# A nanobody against a bacterial RidA-family protein

The target is a bacterial protein of the RidA/YER057c/UK114 superfamily.

Target sequence: MKNIAINSKKAPAASGGYSQATLIKDATKLLFISGQIPESADGYTPDGFEPQCRLVWANVIAQLEAAEMIVANLTKVTVFLSSREYADLNSAIRQEYLGESKPSLTVIITGIFDEKWLLEIEAVAAA

Starting nanobody, numbered sequentially along the chain: QVQLVESGGGLVQAGDSLRLSCAASGRTFSTIYMGWFRQALGKEREFVAVIYWSGGSTYYTDSVKGRFTISRDNAKNTVYLQMNSLKPEDTAVYYCARYELRITPDGKLGGVALYWGQGTQVTVSS

Co-folded model of the target and the binder:
Amino acid sequence: MKNIAINSKKAPAASGGYSQATLIKDATKLLFISGQIPESADGYTPDGFEPQCRLVWANVIAQLEAAEMIVANLTKVTVFLSSREYADLNSAIRQEYLGESKPSLTVIITGIFDEKWLLEIEAVAAA
Amino acid sequence: QVQLVESGGGLVQAGDSLRLSCAASGRTFSTIYMGWFRQALGKEREFVAVIYWSGGSTYYTDSVKGRFTISRDNAKNTVYLQMNSLKPEDTAVYYCARYELRITPDGKLGGVALYWGQGTQVTVSS
């Protein structure tokens, strides 16, 4: 499998921690990760954006593990934020969890199904 | 803080086998995986193999499947990479990695840590 970052010079440059597009060649597995919410396996949602964001990433990693994949297999990440005020911290935490990986990224400010959830993340991985 | 020490690298002939070891020491938290990455001269570091801590499942990059086997010894806090049927293309510095979820003293998730060893050279001559 080949994972190729595409950042056309005819469009705006990426601004850290993501690619403007991702070309996948010769993948034999695709994993679609449903929107992960800031809830633990036993139903706990922590207070505050940072602990919720870290828990959502832990939940994304748990789905990767179940599929025998790693964070480097992520190709697309979509982040739903409940408020613009979380934008900078979201970017910092996301880059921490992604390390050197630069998947394609969408971040949208929107209402989330439960008012206590400050974010939700869906993703796609390939191997 | 976790310290990782690799050993077992060296110069071997194509077709030979080699076993790398990575001993971990220091305080650990919720380990997700340990594994191996490698960097050939003039190339970017690439994923080789991981073993997930919770269930022991393994994942390999395509070029080493069937030739390399990752395993662990929990009593020794050590991970191994058995490398069989070595090829000149396997020549690289091999780095041990340990990926953890940090837990703060109050029991909350405090982020991630990816620890690296200093690397061990593997050279496969034709």

Every structure and binding outcome here is computed, not measured.

## The three CDR loops

The first design changes I to V at position 32 in CDR1, Y to R at 59 in CDR2 and L to W at 101 in CDR3. The starting nanobody cannot be placed reliably on the target, so the old residues have no contacts to describe. The changes weaken predicted binding. The variant's placement is also uncertain, leaving no structural explanation, and the starting sequence is kept.

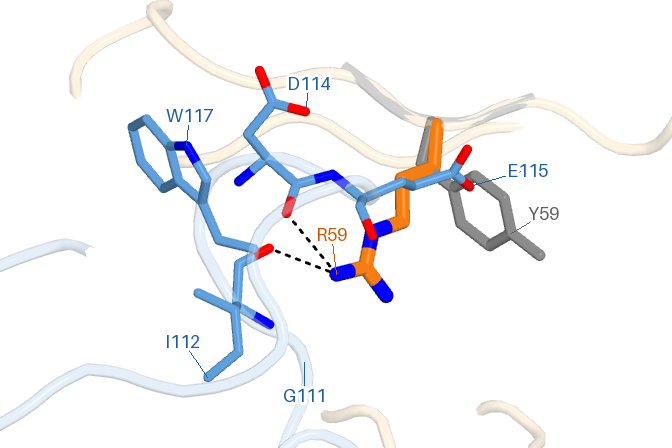
Y to R at position 59 near target D114, E115 and W117, with the old binder laid onto the new pose, the old side chain gray, the new one orange and target residues blue. Throughout, dashed lines are the polar contacts of just the one model drawn; the text counts only contacts that most of the models share.

The next design changes L to Y at position 109 in CDR3, again with no trustworthy earlier contacts. Against the start, it is predicted to bind tighter, and it becomes the best design so far. The nanobody now has a defined position, with its Y109 against the target's helical residues R54 and Y97. The broad ring plausibly suits the flat surfaces of arginine and tyrosine.

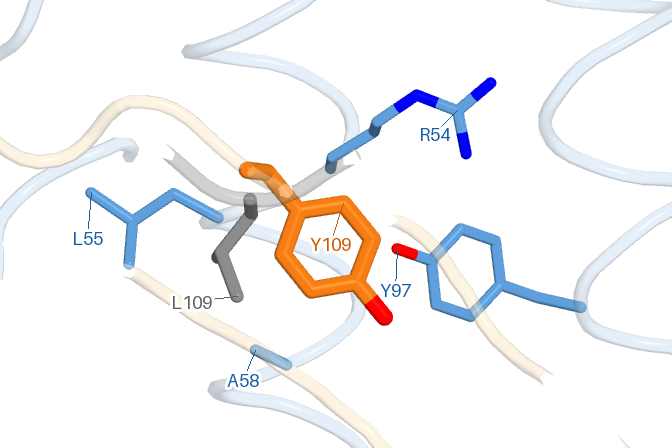
L to Y at position 109, with target R54, L55, A58 and Y97.

## The target's helices and neighboring loops

On that background come Y to N at position 59, P to T at 105 and D to A at 106. Binder Y59 lies against target M69, I70, N73 and A127 and hydrogen-bonds to N73. In CDR3, P105 has no lasting contact, while D106 makes a backbone hydrogen bond to target Y44. With these changes, the target is expected to find the nanobody a far looser partner. No reliable placement remains. Asparagine probably cannot cover the surface that the ring does, though the CDR3 changes may contribute.

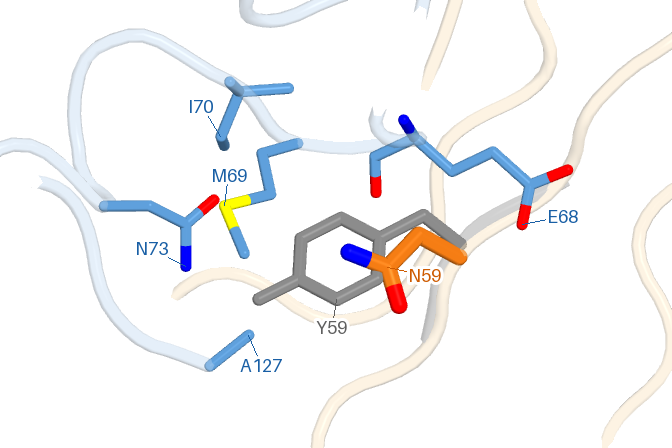
Y to N at position 59, laid onto the earlier pose beside target M69, I70, N73 and A127.

Another design changes I to L at position 32, which grazes target E65, and I to F at 103, which rests on target A58. The model says this greatly weakens the interface, and it no longer settles on a pose. Both replacements are hydrophobic, so shape may be the difficulty, at either position.

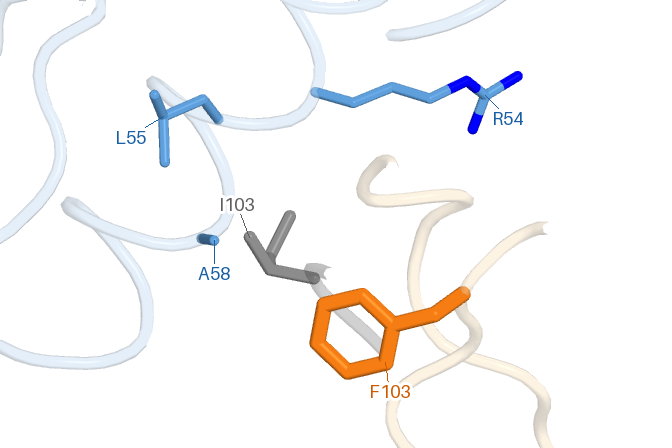
I to F at position 103, laid onto the earlier pose beside target R54, L55 and A58.

Next are G to F at position 107, Y to I at 109 and V to I at 112. Binder G107 brushes target Y44 and P46, and binder Y109 lies on target R54 and Y97. Binder V112 sits against target E96 and Y97, with a backbone hydrogen bond to E96. The predicted outcome is a large loss of engagement, with no dependable pose. Added bulk or the missing ring could each unsettle CDR3.

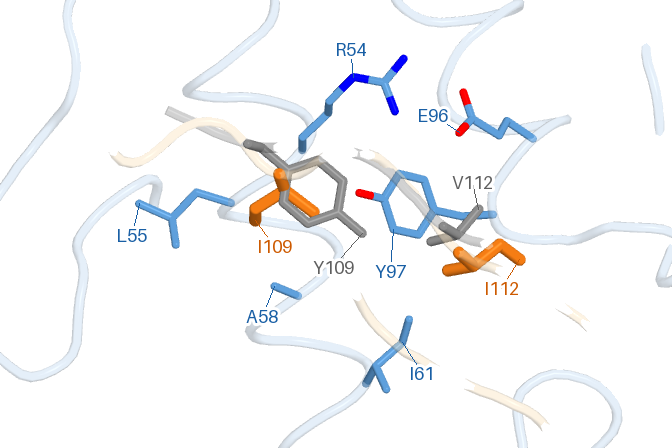
Y to I at position 109 and V to I at 112, with target R54, A58, E96 and Y97.

The following design changes Y to F at position 99, which contacts target I61, and G to P at 111, which skims target R54, E96 and Y97. The pair sharply weakens predicted binding and leaves the placement uncertain. One change removes a hydroxyl and the other restricts the backbone, but the contacts do not explain the loss.

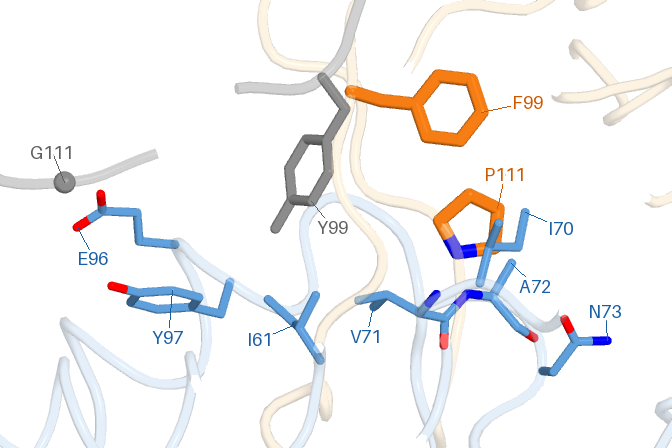
Y to F at position 99 and G to P at 111, laid onto the earlier pose beside target I61, E96 and Y97.

Then come G to S at position 55, K to G at 108 and G to P at 111. Binder G55 and K108 have no persistent contacts, and G111 only skims target R54, E96 and Y97. Compared with the best design so far, this one is predicted to bind tighter, and all three changes are carried forward alongside Y109.

Binder S55 now hydrogen-bonds to target E65, while G108 stays free and P111 grazes target R54 and E96. The rest of the interface shifts too. Binder I32 meets target I61, binder Y52 trades target E68 for I70, and binder Y99 hydrogen-bonds to the backbone of target Y97. Binder L101 leaves target A58 and I61. A serine hydroxyl suits a glutamate partner, but this comparison cannot credit any one change.

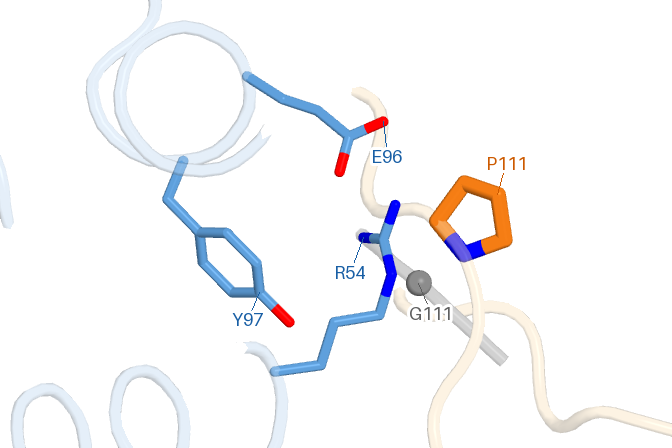
G to P at position 111, with target R54, E96 and Y97.

## CDR2 around target E65 and I70

The next design changes only Y to H at position 52. This tyrosine lies against target E65 and I70 and hydrogen-bonds to the backbone of target M69. With histidine there, the target is expected to find a much looser partner. The pose becomes unreliable, perhaps because the shorter, more polar ring cannot both cover I70 and reach that backbone.

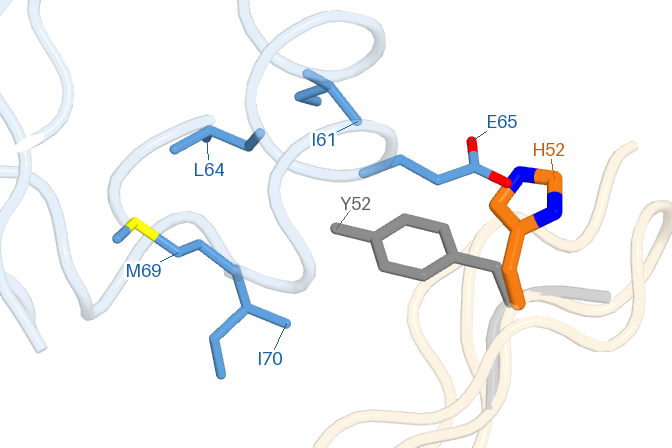
Y to H at position 52, laid onto the earlier pose beside target E65, M69 and I70.

Another combines Y to N at position 52, Y to L at 99 and P to N at 111. Besides the Y52 contacts, this involves binder Y99 on target I61 and the Y97 backbone, and binder P111's light touch on target R54 and E96. The model says the interface is far weaker and gives no clear placement. Losing two aromatic rings is a plausible cause.

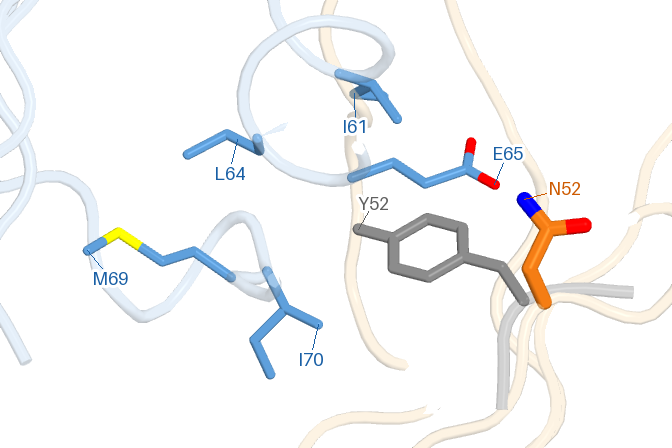
Y to N at position 52, laid onto the earlier pose beside target E65, M69 and I70.

Further along CDR2 are S to Y at position 57 and Y to R at 59. Binder S57 just reaches target E65, while Y59 spans target E68, M69, I70 and N73 and hydrogen-bonds to N73. The computed outcome is a large loss, with no settled pose. Tyrosine may crowd position 57, or flexible arginine may be a poor substitute for the ring at 59.

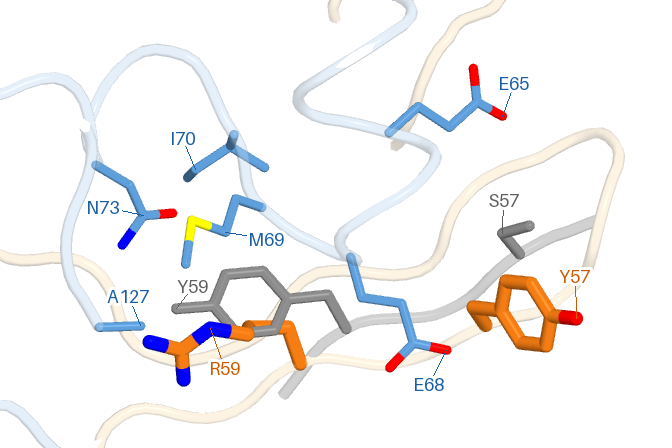
S to Y at position 57 and Y to R at 59, with target E65, E68, I70 and N73.

Next, Y to T at position 52 accompanies G to Y at 110. The old tyrosine contacts target E65, M69 and I70, and the glycine makes a backbone hydrogen bond to target R54. These changes greatly weaken predicted binding, and the placement is lost. Threonine probably lacks the reach, and position 110 may depend on glycine's backbone freedom.

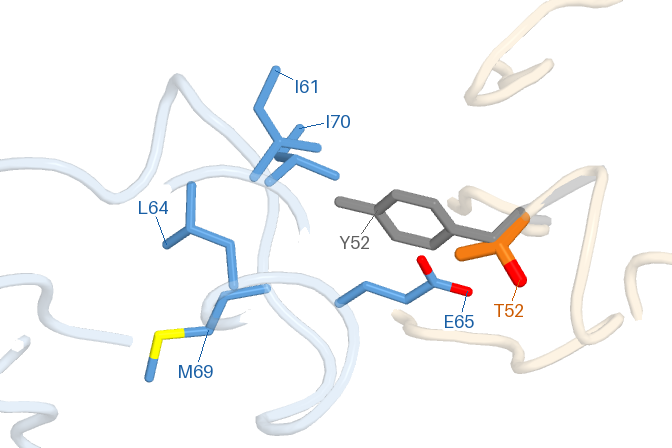
Y to T at position 52, laid onto the earlier pose beside target E65, M69 and I70.

The following design has Y to F at position 52, P to G at 111 and A to Y at 113. Binder Y52 bonds to the target's M69 backbone, P111 grazes target R54 and E96, and A113 has no regular partner. Against the best design so far, it is predicted to bind far more weakly, without a reliable pose. Phenylalanine cannot make tyrosine's side-chain hydrogen bond, but the CDR3 changes could matter as much.

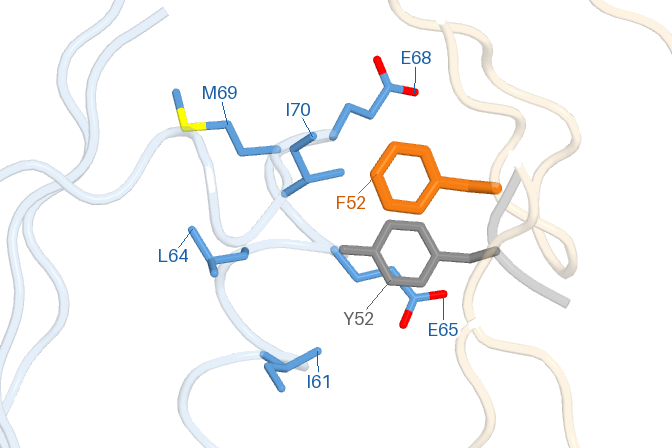
Y to F at position 52, with target E65, E68, M69 and I70.

S to D at position 57 alone replaces a serine at the edge of target E65. With aspartate built in, the target is expected to find a far looser partner. No convincing pose remains, and repulsion between neighboring carboxylates is a likely reason.

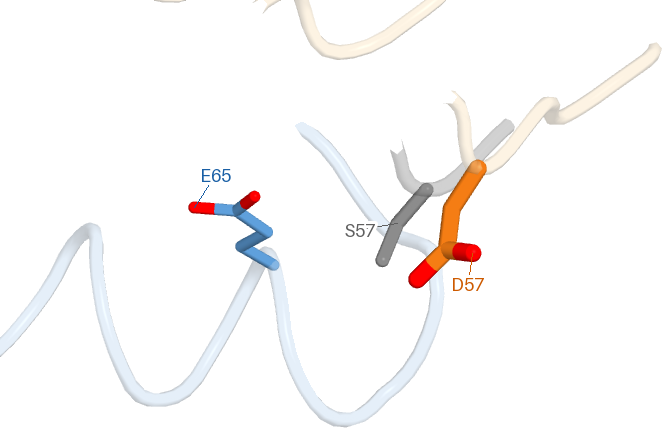
S to D at position 57, with target E65.

S to A at position 55 replaces the serine that hydrogen-bonds to target E65. The model says this weakens the interface. Alanine only brushes E65, and a new salt bridge from framework R45 to target E100 does not make up the difference. As a lone change, it suggests that the serine's hydrogen bond is useful.

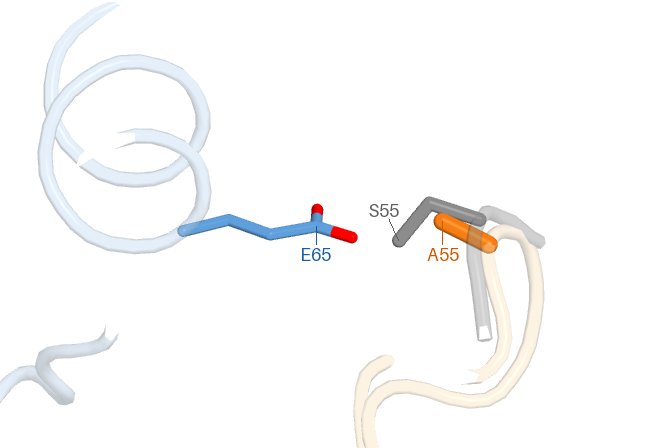
S to A at position 55, with target E65.

## CDR3 along target R54

The next design changes Y to P at position 109 and P to G at 111. In the best design so far, Y109 lies on target R54, L55 and A58, and P111 grazes target R54 and E96. The predicted outcome is a large loss of engagement. Yet P109 keeps the same partners, and G111 lightly touches target R54, E96 and Y97. The contacts do not explain this, though altered loop flexibility might.

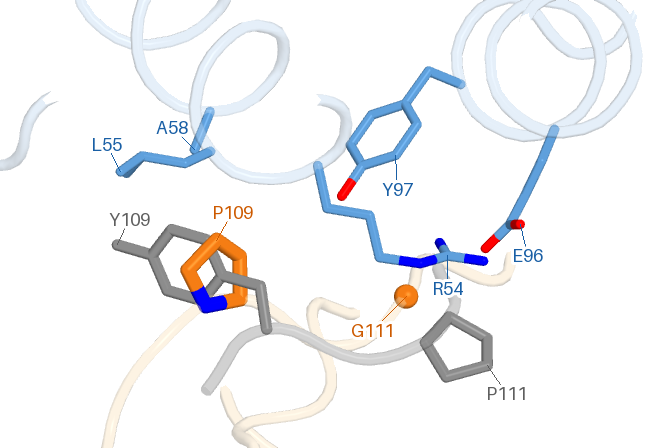
Y to P at position 109 and P to G at 111, with target R54, L55, A58 and E96.

Then Y to D at position 52 is paired with Y to F at 109. The first tyrosine contacts target E65, M69 and I70, and the second target R54, L55 and A58. The pair severely weakens predicted binding and leaves no dependable placement. Replacing a ring with an acid beside E65 seems the likelier cause, although it is not isolated.

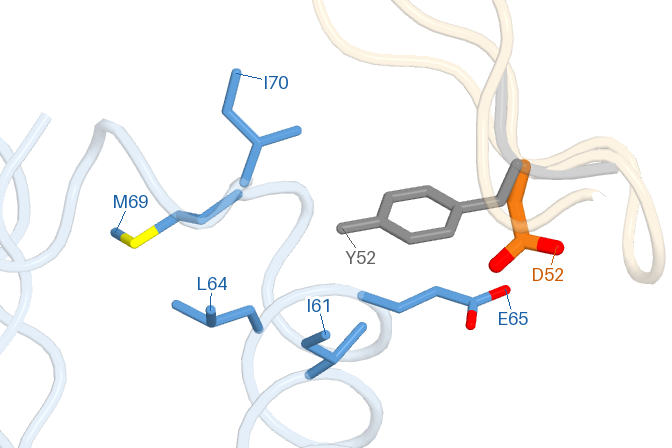
Y to D at position 52, laid onto the earlier pose beside target E65, M69 and I70.

Another design changes Y to L at position 109, on target R54, L55 and A58, and P to G at 111, beside target R54 and E96. It is predicted to bind far more weakly than the best design so far. Both positions return to their starting residues, and the pose is again uncertain. The loop may need proline's stiffness in this setting.

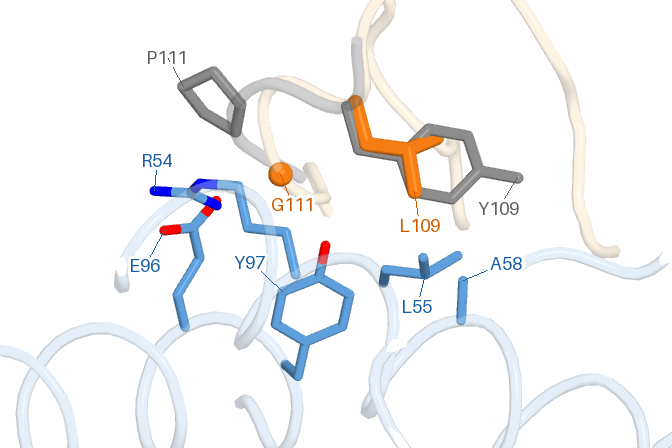
Y to L at position 109 and P to G at 111, with target R54, L55, A58 and E96.

Y to F at position 99 is now paired with Y to L at 109. Binder Y99 contacts target I61 and bonds to the Y97 backbone, while Y109 covers target R54, L55 and A58. With these changes, the target is expected to find a tighter partner, and both are kept. Binder F99 gives up the hydrogen bond but nestles against target I61 and Y97, and binder L109 still meets target R54 and L55. Better hydrophobic packing may be responsible. Each change also appears in an earlier losing design, so its value seems to depend on the surrounding residues.

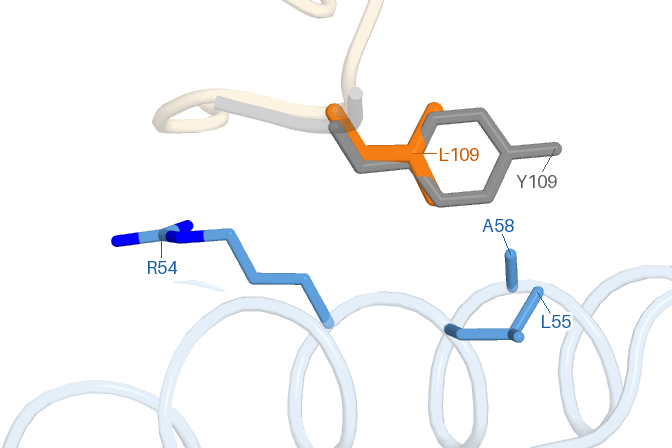
Y to L at position 109, with target R54, L55 and A58.

## The whole interface

That design is the best overall, with a confidently modelled interface and far better predicted binding than the start. Its net changes are G to S at position 55, Y to F at 99, K to G at 108 and G to P at 111.

Final sequence: QVQLVESGGGLVQAGDSLRLSCAASGRTFSTIYMGWFRQALGKEREFVAVIYWSSGSTYYTDSVKGRFTISRDNAKNTVYLQMNSLKPEDTAVYYCARFELRITPDGGLGPVALYWGQGTQVTVSS

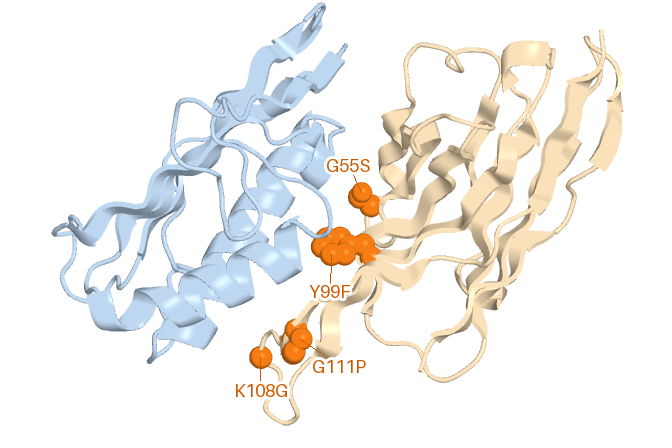
The final complex, with the target pale blue, the binder pale orange and side chains that differ from the start as orange spheres.

The predictions favor a binder that covers the target's hydrophobic residues and hydrogen-bonds around them. Target I70 is met by binder Y33, F47, V50, Y52 and Y59. Tyrosine is favored at 52 and 59, where it combines packing with bonds to the target's M69 backbone and N73. Target E65 suits a small hydrogen-bond donor such as serine at binder position 55.

Along the helices, the predictions favor isoleucine at 32 and an aromatic ring at 99 against target I61, and valine at 112 against target E96 and Y97. Position 109 can take tyrosine, or leucine when F99 and P111 accompany it. Binder G110 and V112 supply backbone hydrogen bonds to target R54 and E96, and framework R45 pairs with target E100.

The clearest things to avoid are histidine at 52, an acid at 57 and loss of the hydroxyl at 55. Other replacements of binder Y52, and those of Y59 or P111, are also disfavored in the predictions, though that evidence comes only from combined changes.